Nanobody variants against a Shinella zoogloeoides MmcQ/YjbR family protein

Target, an MmcQ/YjbR family DNA-binding protein from Shinella zoogloeoides: MISDDLVTMALGMPGAQENAHFGKRDFRVGEKIFMSLPDPGRAVLKFTPDQQSMVMETDPGLCAPVPGGWGRKGWTSVYFDGADGERVRELIAAAWRNVAPKRLVTPSLH

Starting nanobody, numbered sequentially rather than by an antibody scheme: QVQLQESGGGLVQPGGSLRLSCAASGTDSDFFHAGWYRQAPGKERELVASIIDKDNRGYAESVEGRFTISRDNVKNTLYLQMNSLKPEDTAMYYCRDEVTASWGQGTQVTVSS

This is the structural model for those sequences.
Amino acid sequence: MISDDLVTMALGMPGAQENAHFGKRDFRVGEKIFMSLPDPGRAVLKFTPDQQSMVMETDPGLCAPVPGGWGRKGWTSVYFDGADGERVRELIAAAWRNVAPKRLVTPSLH
Amino acid sequence: QVQLQESGGGLVQPGGSLRLSCAASGTDSDFFHAGWYRQAPGKERELVASIIDKDNRGYAESVEGRFTISRDNVKNTLYLQMNSLKPEDTAMYYCRDEVTASWGQGTQVTVSS
Repeated sequence: MISDDLVTMALGMPGAQENAHFGKRDFRVGEKIFMSLPDPGRAVLKFTPDQQSMVMETDPGLCAPVPGGWGRKGWTSVYFDGADGERVRELIAAAWRNVAPKRLVTPSLH
Repeated sequence: QVQLQESGGGLVQPGGSLRLSCAASGTDSDFFHAGWYRQAPGKERELVASIIDKDNRGYAESVEGRFTISRDNVKNTLYLQMNSLKPEDTAMYYCRDEVTASWGQGTQVTVSS
């Protein structure tokens, strides 16, 4: 996978918008960040701590916590070079769901 | 509820320095992605400094080399060190936690000629 694939996946989420601060890209819904692209081959997603633990067990080597207290809060690096695209899409959707306004999440659960 | 409060503004002579602080109260702010913005009278609010991810920092061209953004995730505080201040830096300065989309109330910086 390349970063453009992740951009397409992130912008496919309901209400998603791209932002950039001095060339560093992030993706928001309701103005809250669910994904950033700080480095080539690495995305950072907003998981819950439980989601982070589960992904590390089910997908060895795909993810690692961001160092320190942010990692303990669920901020997670995803190393997407060579990763399965459908799996990465699922991870992006999970991160989006964690911060999206309830009205965007709730209709899909009917 | 997240509340952000800036401090450290004031009146300073050209060439002087100020250090702005932004303290978060509440449980959700962590400054993992954060920025300092400023708004001069009659102008749009502009981003002047950002810090994202582990330690990726960026600056507006007008302040690069003079301003330094930093954070302390133990104290849950964002900082802006402003050196070599110019009259053009006169503005209301706002912190923002980009993750929570939270704004501070602002602190006035006035650089008198």

Every structure and binding effect described here is a computational prediction, not a measurement.

1. Glu98Ala. Binder Glu98, in CDR3, lies against target His21 and forms a salt bridge with target Arg28. In this binder, the change sharply reduces predicted binding. The variant cannot be placed on the target reliably, so its contacts are unknown. Alanine has no charge to offer Arg28, which suggests the salt bridge is an anchor. The starting design remains the parent.

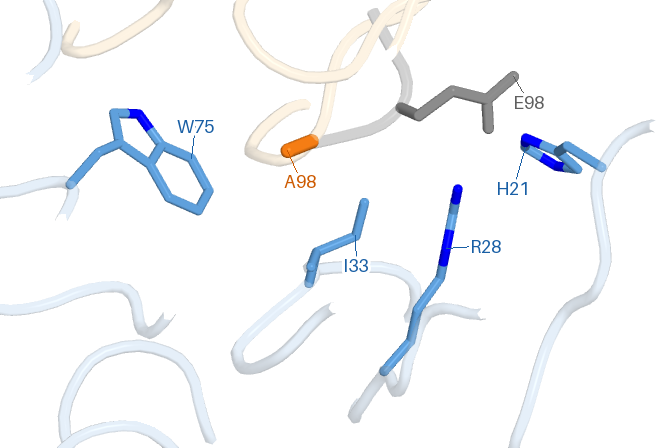
Glu98Ala, with the old side chain gray, the new one orange, and target His21, Arg28, Ile33 and Trp75 blue. Only one of the repeated predictions is pictured each time, with dashes for its possible hydrogen bonds; the text goes by what most predictions agree on, which may be fewer bonds.

2. Ile52Glu + Val99Trp. Ile52 in CDR2 rests on target Lys24, and Val99 in CDR3 on target Trp75. Benchmarked against the parent, the variant ranks higher for predicted binding and becomes the new parent. Glu52 stays against Lys24, while Trp99 spans Lys46, Trp75 and Val99 of the target. The larger ring probably buries more surface, although this pair alone cannot assign the credit.

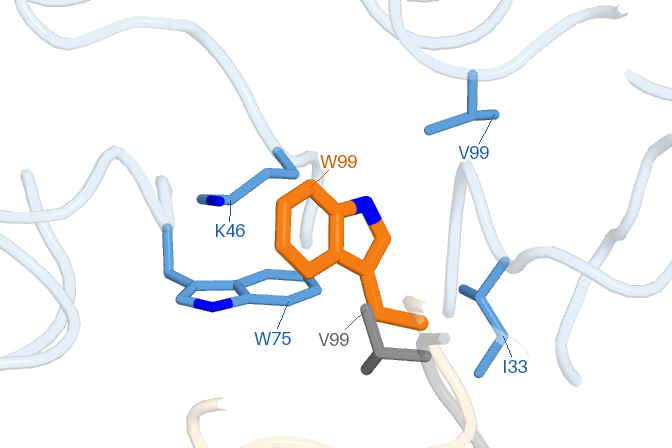
Val99Trp beside target Ile33, Lys46, Trp75 and Val99.

3. Asp30Glu + Trp99Phe. Asp30 in CDR1 touches target Trp70, Lys73 and Trp75, hydrogen-bonding to both tryptophans; Trp99 covers target Lys46, Trp75 and Val99. In computed binding, the advantage goes to the parent. Glu30 hydrogen-bonds to target Gly69 and Trp70 but leaves Trp75, and Phe99 meets only Trp70 and Trp75. Binder Phe32 also loses target Val44 and Trp75, so poorer packing may be responsible.

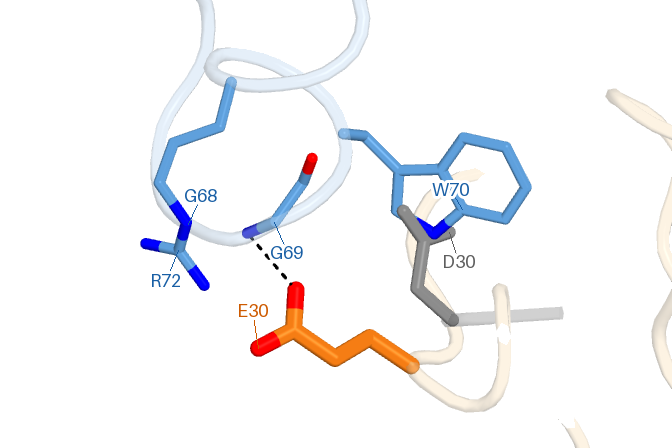
Asp30Glu near target Gly69, Trp70 and Arg72, with the parent overlaid on the new pose.

4. Asp30Lys + Phe31Ile. Asp30 sits among target Trp70, Lys73 and Trp75, while its CDR1 neighbour Phe31 only grazes Trp70. The pair is predicted to make a much looser binder than the parent. The binder shifts: Lys30 keeps just a backbone hydrogen bond to Trp70, Ile31 has no lasting contact, and Phe32 leaves target Val44, Val66 and Trp75. A positive charge near Lys73 may help unseat the loop.

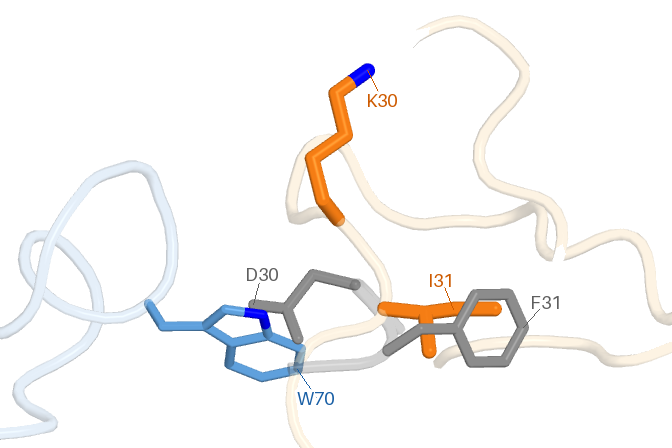
Asp30Lys + Phe31Ile near target Trp70, with the parent overlaid on the new pose.

5. Asp53Asn + Thr100Glu. Asp53 in CDR2 forms a salt bridge with target Arg42, and Thr100 in CDR3 brushes target Lys32. With these changes, the modelled binder appears to bind far less tightly. Asn53 finds no stable partner, and the binder moves so that Glu100 meets target Trp70 and Lys73. Removing one charge pair and creating another elsewhere plausibly favors a poorer orientation.

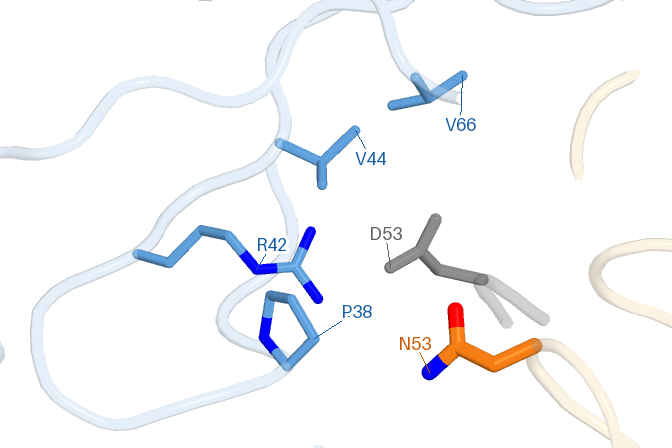
Asp53Asn with target Pro38, Arg42, Val44 and Val66.

6. Gly58Ile + Trp99Asp. Gly58 in CDR2 just reaches target Phe22, and Trp99 lies on target Lys46, Trp75 and Val99. Predicted binding is greatly diminished by the pair. Ile58 gains contact with target Phe22 and Lys24, but Asp99 retains only Trp75. A short, charged side chain is probably a poor substitute for the indole ring, though bulk at 58 may also cost something.

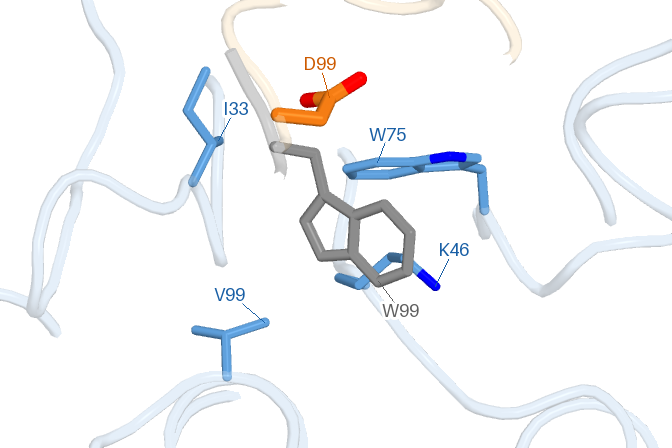
Trp99Asp with target Ile33, Lys46, Trp75 and Val99.

7. Trp99Val. This restores the starting residue where tryptophan contacts target Lys46, Trp75 and Val99. In this binder, the change reduces computed binding. Valine reaches only Trp75, and binder Asp30 and His33 no longer pack against that ring. This single change shows that Trp99 contributes in its own right, probably through its broad surface.

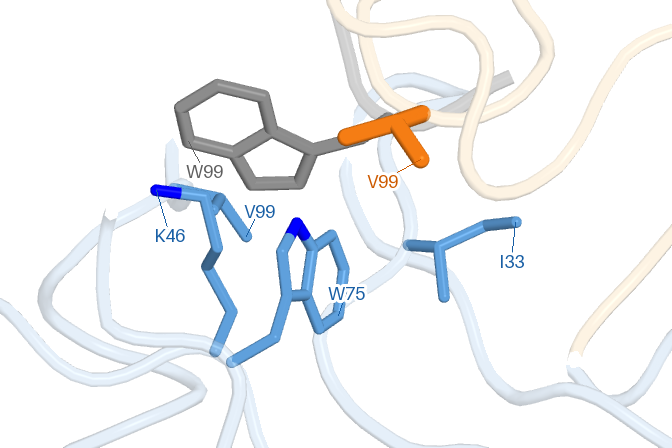
Trp99Val with target Ile33, Lys46, Trp75 and Val99.

8. Lys54Leu. Lys54 in CDR2 pairs with target Asp39 but also lies near the positive target Arg42. Against the parent, the variant ranks higher for predicted binding and is carried forward. Leu54 settles against target Pro67. Relief of charge repulsion and a new nonpolar contact seem to outweigh the lost salt bridge.

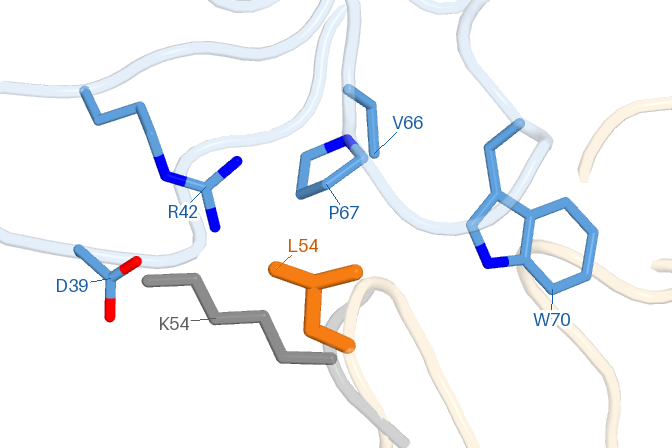
Lys54Leu among target Asp39, Arg42, Val66, Pro67 and Trp70.

9. Gly58Tyr. Gly58 makes only glancing contact with target Phe22 and Lys24. In modelled binding, the parent has the advantage. Tyr58 presses against both residues, while binder Glu52 loses Lys24. The ring may crowd an existing arrangement, so that its added contacts bring no net benefit.

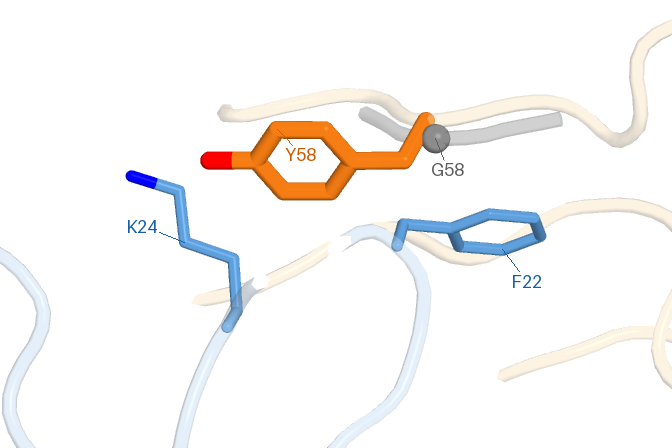
Gly58Tyr beside target Phe22 and Lys24.

10. Phe31Ile + Phe32His. Phe31 skims target Trp70, whereas Phe32 nestles among target Val44, Val66, Trp70 and Trp75. The pair is expected to make a much looser binder than the parent. The binder repositions, with His32 retaining only Trp70 and Ile31 still peripheral. Framework Arg71 and Asn73 also lose target Trp70. The smaller, more polar histidine probably suits this hydrophobic patch poorly, although Ile31 could share the blame.

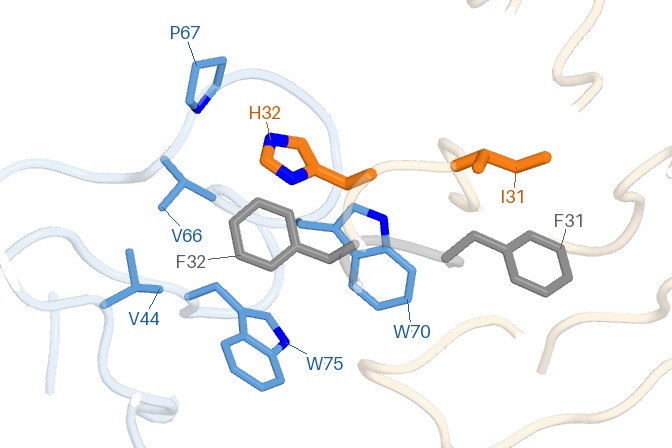
Phe31Ile + Phe32His with target Val44, Val66, Trp70 and Trp75.

11. Asn56Gly + Trp99Val. Asn56 in CDR2 leans on target Lys24. In the current parent, Trp99 contacts target Ile33, Phe34, Val44, Lys46 and Trp75, with a main-chain hydrogen bond to Ile33. With both changes, the modelled binder appears to bind less tightly. Gly56 scarcely reaches Lys24, and Val99 keeps the hydrogen bond but packs only against Lys46 and Trp75. Losing the indole could suffice to explain this, leaving the role of Asn56 unresolved.

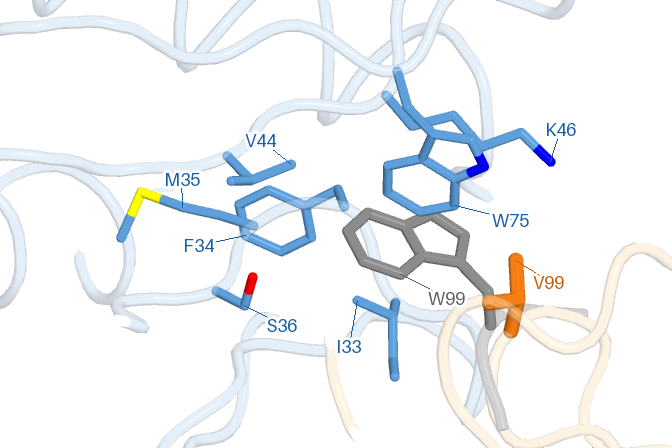
Trp99Val with target Ile33, Phe34, Val44, Lys46 and Trp75.

12. Asp30Phe + Tyr59Leu. Asp30 touches target Trp70, forms a salt bridge with target Lys73 and hydrogen-bonds to target Trp75; Tyr59 in CDR2 grazes target Phe22. Predicted binding is enhanced, and both changes enter the parent. Phe30 lies against Trp75 with a backbone hydrogen bond to Trp70, while Leu59 stays marginal. Binder Tyr37 and Glu52 gain hydrogen bonds to target His21. Aromatic packing may more than replace the aspartate's polar contacts, but neither change is tested alone.

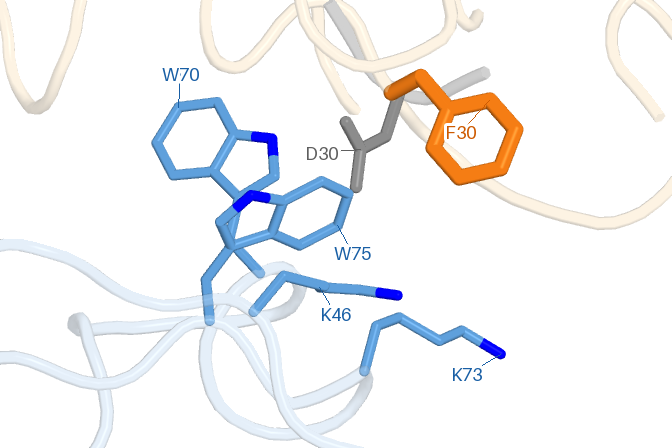
Asp30Phe with target Lys46, Trp70, Lys73 and Trp75.

13. Phe30Asp + Trp99Val. Both rings touch target Trp75, and Trp99 now also covers target Ile33 to Met35 and Val44 to Lys46. In this binder, the double reversion strongly reduces predicted binding. Asp30 recovers its hydrogen bond to Trp75, but the Val99 side chain reaches only Lys46 and Trp75, and binder Tyr37 loses its bond to target His21. Removing both rings probably strips away too much nonpolar contact.

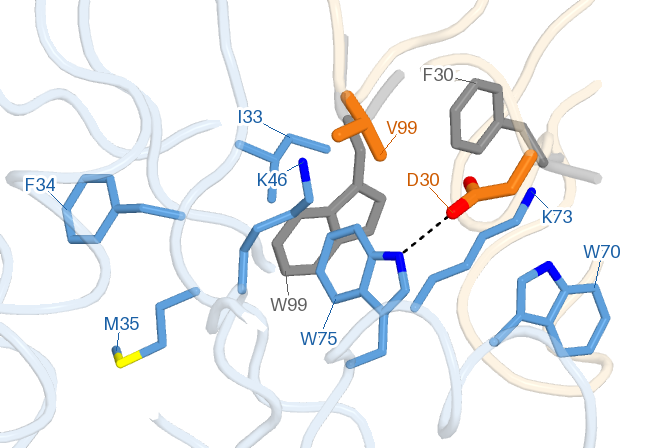
Phe30Asp + Trp99Val with target Ile33, Phe34, Met35, Lys46, Trp70, Lys73 and Trp75.

14. Leu59Tyr + Trp99Val. Leu59 lightly touches target Phe22, while Trp99 spreads across the target strands bearing Ile33, Lys46 and Trp75. Benchmarked against the parent, the variant ranks lower for computed binding. Tyr59 remains peripheral, and Val99 keeps only Trp75 and the main-chain bond to Ile33. The drop is smaller than in variant 13, hinting that Phe30 matters more than Leu59.

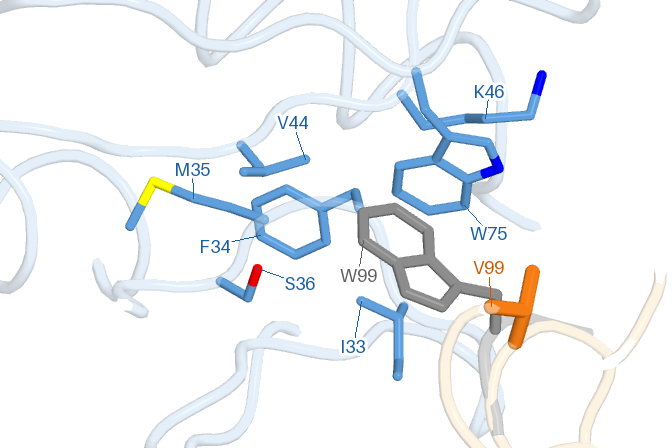
Trp99Val with target Ile33, Phe34, Met35, Val44, Lys46 and Trp75.

15. Gly58Ala + Leu59Met. Both parent residues sit at the fringe of target Phe22. In predicted binding the comparison is roughly a tie, and the parent is kept. Ala58 gains contact with Phe22 as binder Ala60 loses it, and Met59 hardly engages. One small contact seems to be traded for another.

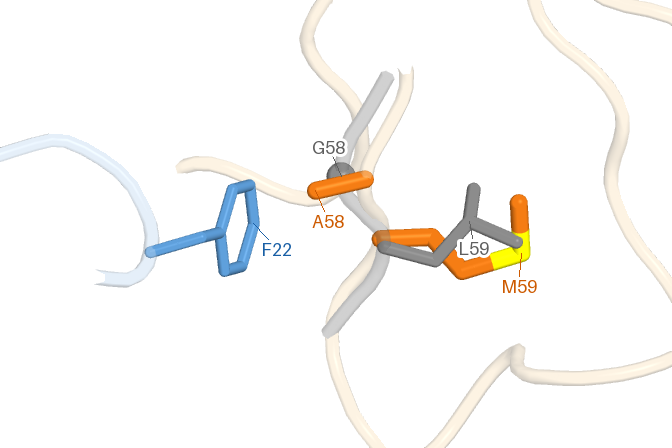
Gly58Ala + Leu59Met beside target Phe22.

16. Asn56Tyr + Arg96Thr. Asn56 rests on target Lys24; Arg96 in CDR3 forms a salt bridge with target Glu31, despite lying near target Arg28. Computed binding is greatly diminished. No dependable arrangement of the complex emerges, so contacts cannot explain the result. Loss of the Glu31 pairing is plausible, as is crowding by Tyr56.

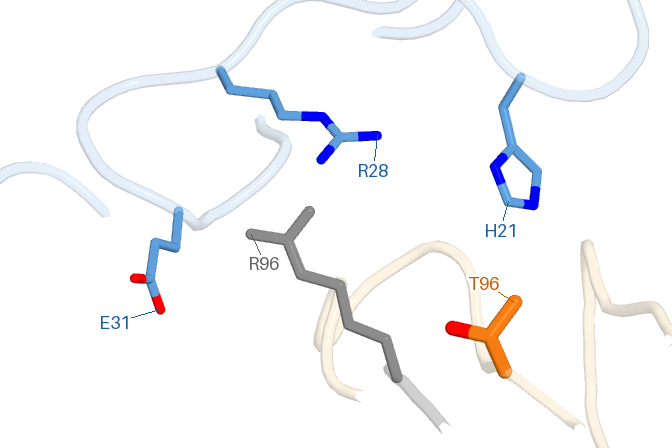
Arg96Thr with target His21, Arg28 and Glu31.

The best design overall is variant 12, which carries Asp30Phe + Ile52Glu + Lys54Leu + Tyr59Leu + Val99Trp. It is predicted to bind far better than the starting nanobody, and its interface is modelled with confidence.

Final sequence: QVQLQESGGGLVQPGGSLRLSCAASGTDSFFFHAGWYRQAPGKERELVASIEDLDNRGLAESVEGRFTISRDNVKNTLYLQMNSLKPEDTAMYYCRDEWTASWGQGTQVTVSS

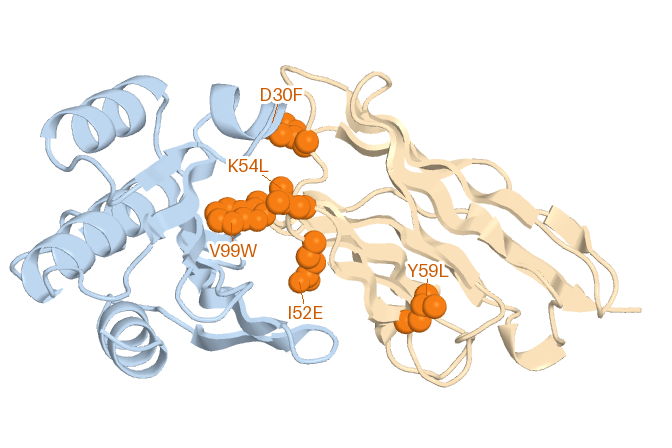
The final complex, with the target pale blue, the binder pale orange and the side chains that differ from the start as orange spheres.

The predictions favor a binder that brings large aromatic side chains to the surface around target Trp70 and Trp75. Binder Trp99 has the clearest support, and every variant with a smaller residue there fares worse. Phe32, against target Val44 and Val66, and Phe30, against Trp75, are supported by paired changes only. At binder position 54, near target Arg42 and Pro67, leucine is preferred to lysine.

Around this core, the predictions favor keeping three salt bridges: binder Glu98 to target Arg28 and, less directly tested, binder Asp53 to target Arg42 and binder Arg96 to target Glu31. Binder position 58 seems best kept small, while 59 appears tolerant. They argue against neutralizing those salt bridges, putting polar side chains at 32 or 99, and placing positive charge beside target Arg42 or Lys73.